A tryptophan in a loop of the target, a DUF5753 domain-containing protein from Streptomyces, was the most distinctive residue of the site. Nearby lay leucine and phenylalanine side chains and several acidic groups. A helical minibinder of 67 residues was modelled against this surface and then altered, each mutant being made from the best design so far, the incumbent, and compared with it. Nothing was measured: the structures were predicted, and every outcome was inferred from them.

Target sequence: MIDTSHQAWWGAYANVLPSTYADLIALENEATVIRCYSPQLIGALLQTPAYAHALISSSPRASTQKTASALVQVRQGRREILTRPDNPTELRTVIDESALHPRAGAAADLMRDQLLILLSMTERENVTLRVMPLDAPLNPGLTSNMTIMKFGDPWQPVAMVDHNRGGVFLEAPEDVNAFTEVFDSVYESALPPNQSRELIKKYLKGNTYA

Starting binder: MSETRRILRSSMRRVQRAADVDDGDVRAVLRGIDDGRISSLASLLRAMRALDASGNASFISALFRRR

In the starting model, the binder's first, third and fourth helices converged on the tryptophan, Trp155. The third helix also lay against target Leu27, Phe151 and Phe169, while polar contacts reached target Asp23, Asp153 and Glu171.

The first mutant was V15L/L41R. Binder Val15 had no steady contact with the target, whereas Leu41, in the third helix, rested against target Leu27, Phe151 and Trp155. Predicted affinity decreased, and the mutant could not be placed on the target with confidence. Burying a charge among nonpolar side chains was the likely cost, although the two changes were not separated.

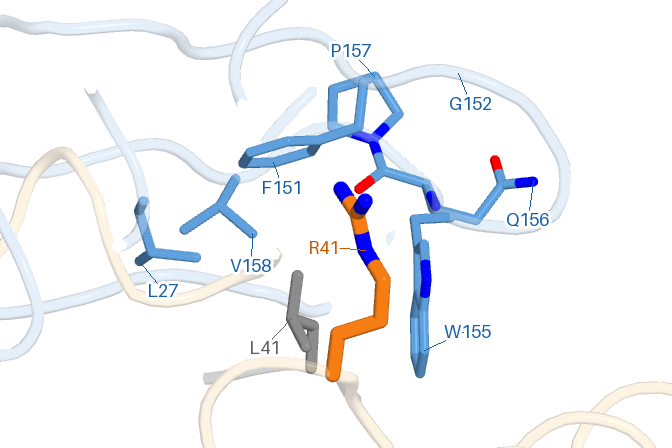
L41R overlaid on the incumbent's pose, with the old side chain gray, the new one orange and target residues, including Leu27, Phe151 and Trp155, blue. Only one of the repeated predictions is pictured each time, with dashes for its possible hydrogen bonds; the text follows the consensus of the predictions, so the two can differ.

In I7E/R66K, the binder residues replaced were Ile7 of the first helix, which touched target Pro154 and Trp155, and Arg66 of the tail, which lay against target Asp153 and hydrogen-bonded to its backbone. The pair was predicted to impair binding. No reliable complex emerged. Glutamate may have been a poor cover for the two rings, or lysine a poor substitute for arginine's broad hydrogen-bonding group.

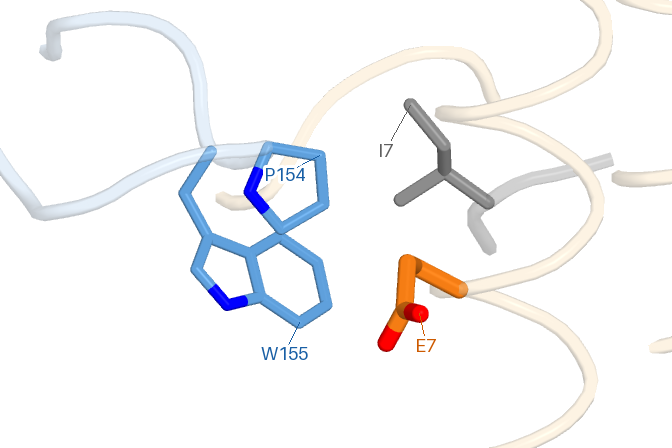
I7E beside target Pro154 and Trp155.

L41V shortened the binder leucine that met target Leu27, Phe151 and Trp155. The calculation disfavored it and left the binding mode uncertain. Since valine is also nonpolar, the position appeared to need the reach or shape of leucine as well as its hydrophobicity.

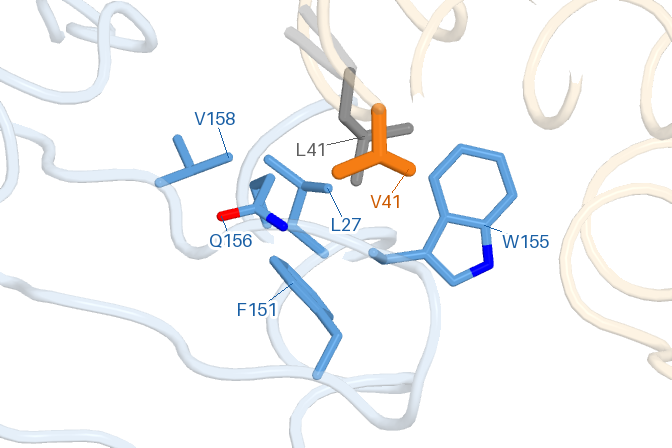
L41V with target Leu27, Phe151, Trp155, Gln156 and Val158.

R17K/R65Q replaced two binder arginines, in the first helix and the tail, neither in steady contact with the target. Predicted affinity was essentially unchanged, and the starting design remained the incumbent. The new side chains likewise found no lasting partner, which probably explained the indifference.

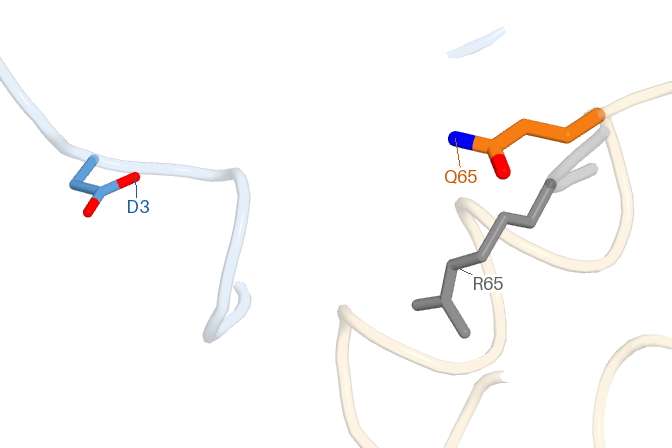
R65Q with target Asp3.

Binder Leu63, in the fourth helix, leaned on target Trp155 and hydrogen-bonded to it through its own backbone. The change L63E was computed to be unfavorable, and the mutant had no well-defined placement. Glutamate could in principle have kept the backbone bond, so the fault more plausibly lay in exchanging a nonpolar contact for a negative charge at an already acidic site.

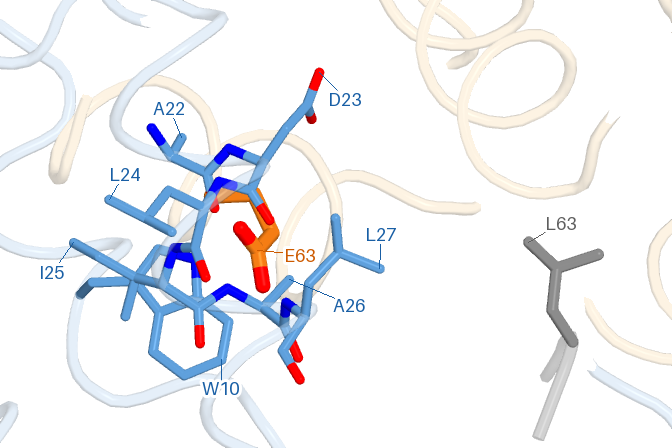
L63E overlaid on the incumbent's pose, with target residues including Trp10, Asp23, Ala26 and Leu27.

A19W/S40K altered two binder loop residues: Ala19, which had no steady target contact, and Ser40, which hydrogen-bonded to target Glu171 just ahead of the third helix. The combination was predicted to be damaging, and its geometry was too uncertain to interpret. Lysine might have been expected to pair with the glutamate, but it may have fitted poorly in the place of a short serine, or the bulky tryptophan may have disturbed the binder's fold.

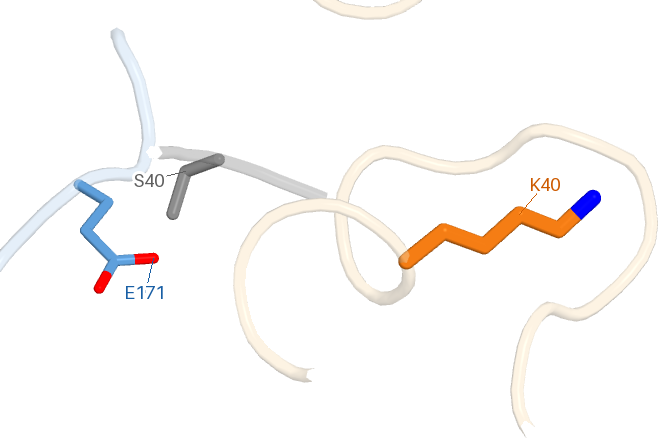
S40K overlaid on the incumbent's pose, with target Glu171.

L45V trimmed a leucine of the binder's third helix that touched target Leu27. Predicted affinity increased greatly, and this mutant became the incumbent. Val45 still met Leu27, while binder Arg46 gained a contact with target Ser19 and binder Arg49 with target Ala26. The smaller side chain may have let the helix settle more snugly against the target. The same substitution had thus given opposite results at positions 41 and 45, one helical turn apart.

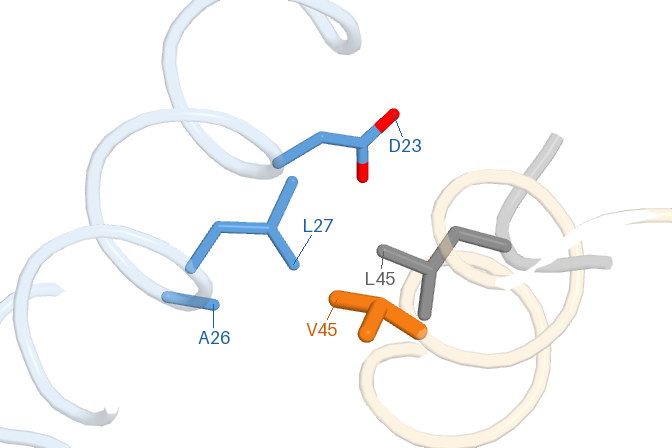
L45V with target Asp23, Ala26 and Leu27.

L41R/I60L was made with Val45 in place. Binder Leu41 still lay against target Leu27, Phe151 and Trp155, with its backbone bonded to target Glu171, and Ile60 of the binder's fourth helix touched target Glu30. The calculation strongly disfavored the mutant and gave it no dependable pose. Arginine in the nonpolar cluster was again the chief suspect, though a contribution from Leu60 could not be excluded.

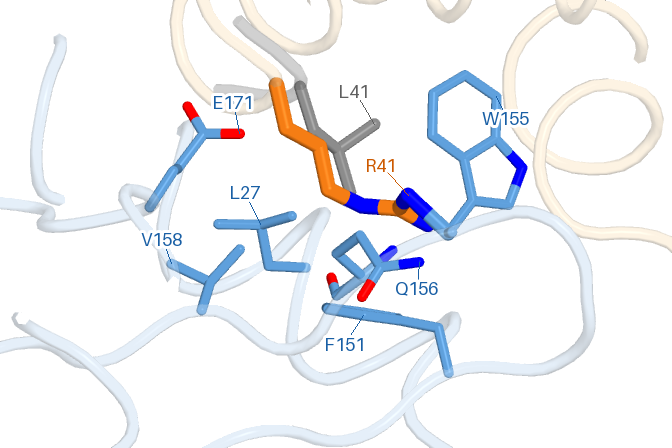
L41R among target residues including Leu27, Phe151, Trp155 and Glu171.

A42V/S61H enlarged two small binder residues. Ala42, in the third helix, touched target Phe169 and made a backbone hydrogen bond to Glu171; Ser61, in the fourth, only grazed target Glu30. Together the changes were predicted to improve binding, and both joined Val45 in the incumbent. Val42 kept the backbone bond and spread across target Val158, Phe169 and Glu171, while His61 lay against Glu30 and hydrogen-bonded to it. Binder Ala57 also reached target Trp10, although the contacts of binder Val45, Arg46 and Arg49 with target Leu27, Ser19 and Ala26, respectively, were lost. Fuller coverage of the target's strands, the new hydrogen bond, or both could have supplied the gain.

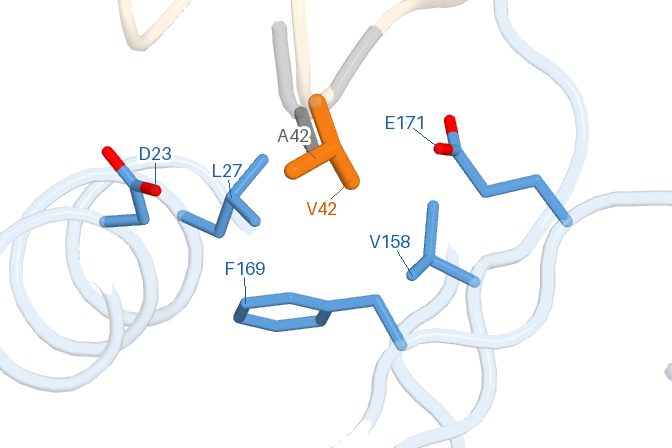
A42V with target Asp23, Leu27, Val158, Phe169 and Glu171.

S40D/F64M replaced the binder serine bonded to target Glu171 and the fourth-helix phenylalanine that rested on target Glu30, Phe151 and Trp155. A decrease in predicted affinity followed. Asp40 brought its negative charge close to Glu171, whereas Met64 retained the partners of phenylalanine, and binder Leu63 regained packing against Trp155. Charge repulsion was a likely cause, but the loss of an aromatic ring may also have counted.

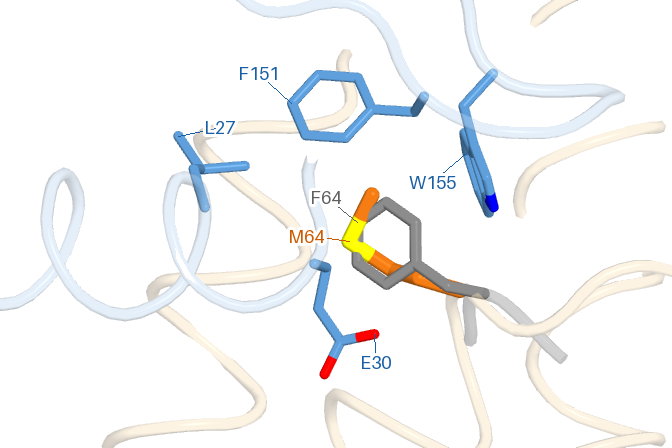
F64M with target Leu27, Glu30, Phe151 and Trp155.

S43E placed an acid in the binder's third helix, where serine had made no steady target contact. It was predicted to be tolerated, without benefit, and was not kept. Glu43 did not engage the target either, suggesting that added negative charge mattered little outside the contact surface.

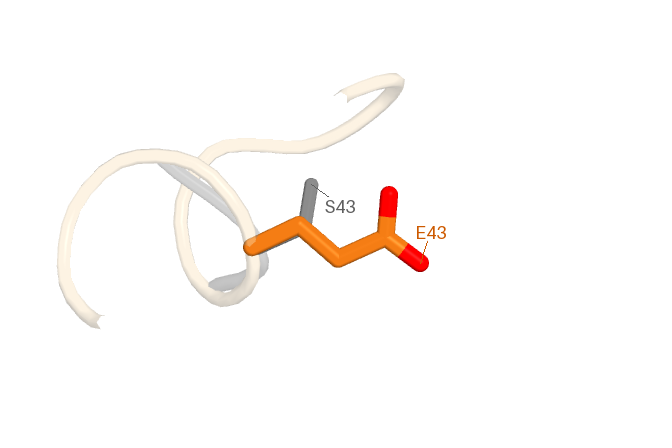
S43E, with no target residue near enough to be drawn.

S40N changed only the binder serine that hydrogen-bonded to target Glu171. The change was computed to be about neutral, so serine stayed. Asn40 preserved the bond and packed against the glutamate, and a backbone hydrogen bond appeared between binder Gly55 and target Ala8. A compact, uncharged donor seemed sufficient at position 40.

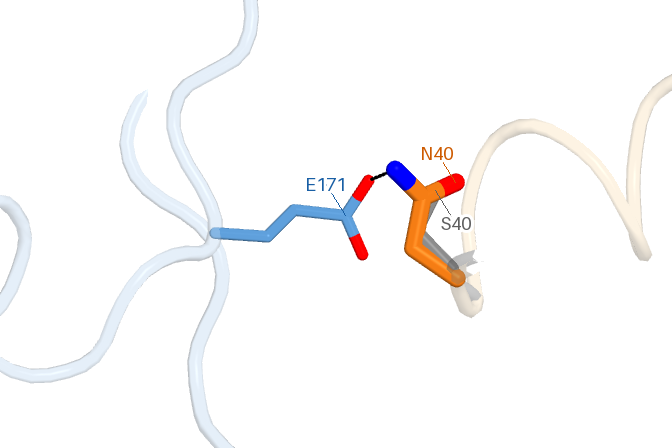
S40N beside target Glu171.

Binder Val26, in the second helix, had no persistent contact with the target. V26L left predicted affinity about where it was, and the incumbent stood. Leu26 also stayed out of the interface. Backbone hydrogen bonds formed elsewhere, from binder Gly55 and Ala57 to target Ala8 and His6, respectively, but these extra contacts brought no evident advantage.

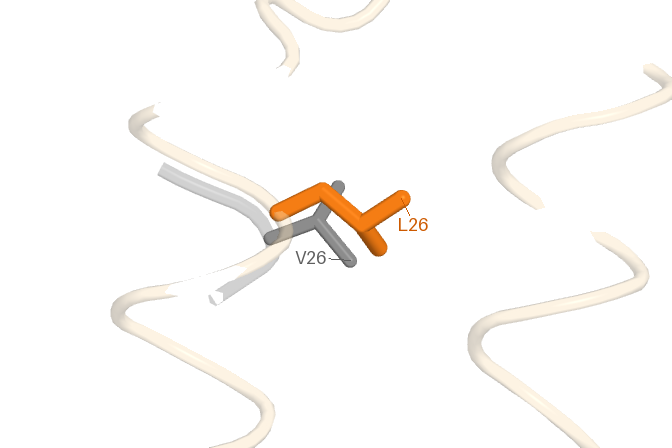
V26L, with no target residue within drawing distance.

V42A/I60F restored alanine where binder Val42 had covered target Val158, Phe169 and Glu171, and enlarged binder Ile60, which now touched target Ala26. This mutant was predicted to impair binding severely. Ala42 kept only the Phe169 contact and the backbone bond to Glu171; Phe60 still met Ala26, and binder Ala57 parted from target Trp10. The result was consistent with a useful role for valine, although the large ring at position 60 could equally have unsettled the interface.

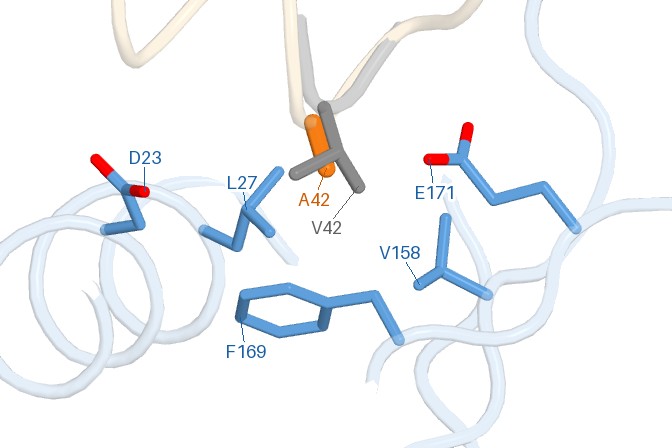
V42A with target Asp23, Leu27, Val158, Phe169 and Glu171.

R49F removed a third-helix arginine of the binder that formed a salt bridge with target Asp23, hydrogen-bonded to the backbone of Ser19 and touched Ala22. The exchange was computed to be unfavorable. Phe49 lay against target Trp10, which binder Ala57 no longer contacted. The aromatic contact apparently did not repay the lost polar interactions.

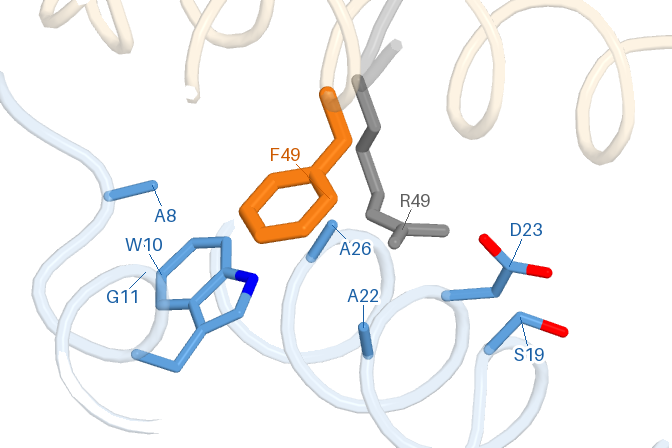
R49F with target residues including Trp10, Ser19, Ala22 and Asp23.

L8V/H61M altered binder Leu8, which reached target Trp155 from the first helix, and binder His61, the hydrogen-bond partner of target Glu30. The pair was disfavored by the calculation. Val8 had no steady target contact, and Met61 touched target His6 instead of Glu30. Binder Thr4 replaced Ser11 against Trp155, while binder Val45 and Arg49 regained target Leu27 and Ala26, respectively. Poorer enclosure of the tryptophan or the missing hydrogen bond could each have been responsible.

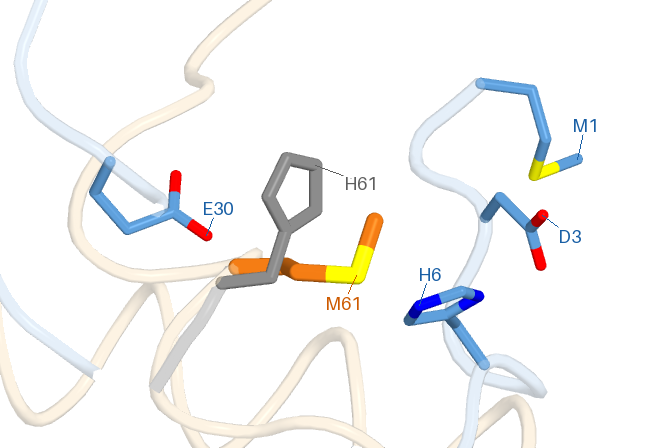
H61M with target Met1, Asp3, His6 and Glu30.

The best design overall was therefore A42V/L45V/S61H. Its predicted affinity was far greater than that of the starting binder, and its interface was modelled with confidence.

Final binder: MSETRRILRSSMRRVQRAADVDDGDVRAVLRGIDDGRISSLVSLVRAMRALDASGNASFIHALFRRR

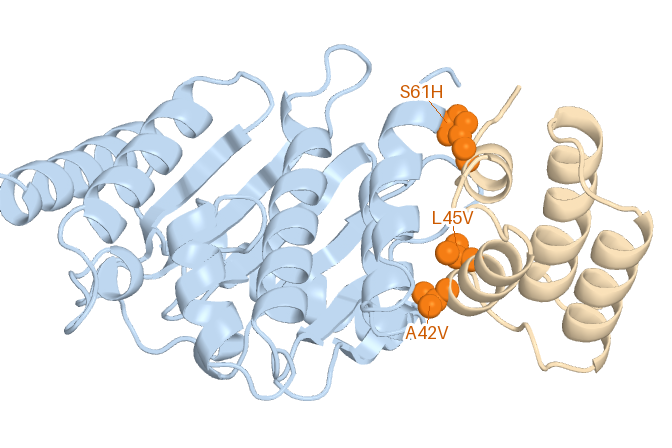
The final complex, with the target pale blue, the binder pale orange and the side chains changed by A42V/L45V/S61H as orange spheres.

Taken together, the predictions favored a binder that enclosed target Trp155 and the adjoining nonpolar surface with well-fitted hydrophobic side chains. Binder position 41 preferred leucine to valine, and position 63 leucine to glutamate. Ile7, Leu8 and Phe64 completed the enclosure, though each was varied only alongside another change. The clearest gain came from the smaller valine at position 45. Val42, over target Val158 and Phe169, and His61, bonded to target Glu30, were favored as a pair.

Around this core, the calculations favored suitable partners for the target's acids: arginine at binder position 49 for Asp23, and serine or asparagine at position 40 for Glu171. They disfavored mutants that put a charge at binder position 7, 40, 41 or 63, shortened Leu8 or Leu41, or replaced Arg49, Ile60 or Arg66, with the blame uncertain wherever two changes came together. The changes at positions 17, 26, 43 and 65, outside the contact surface, made little predicted difference.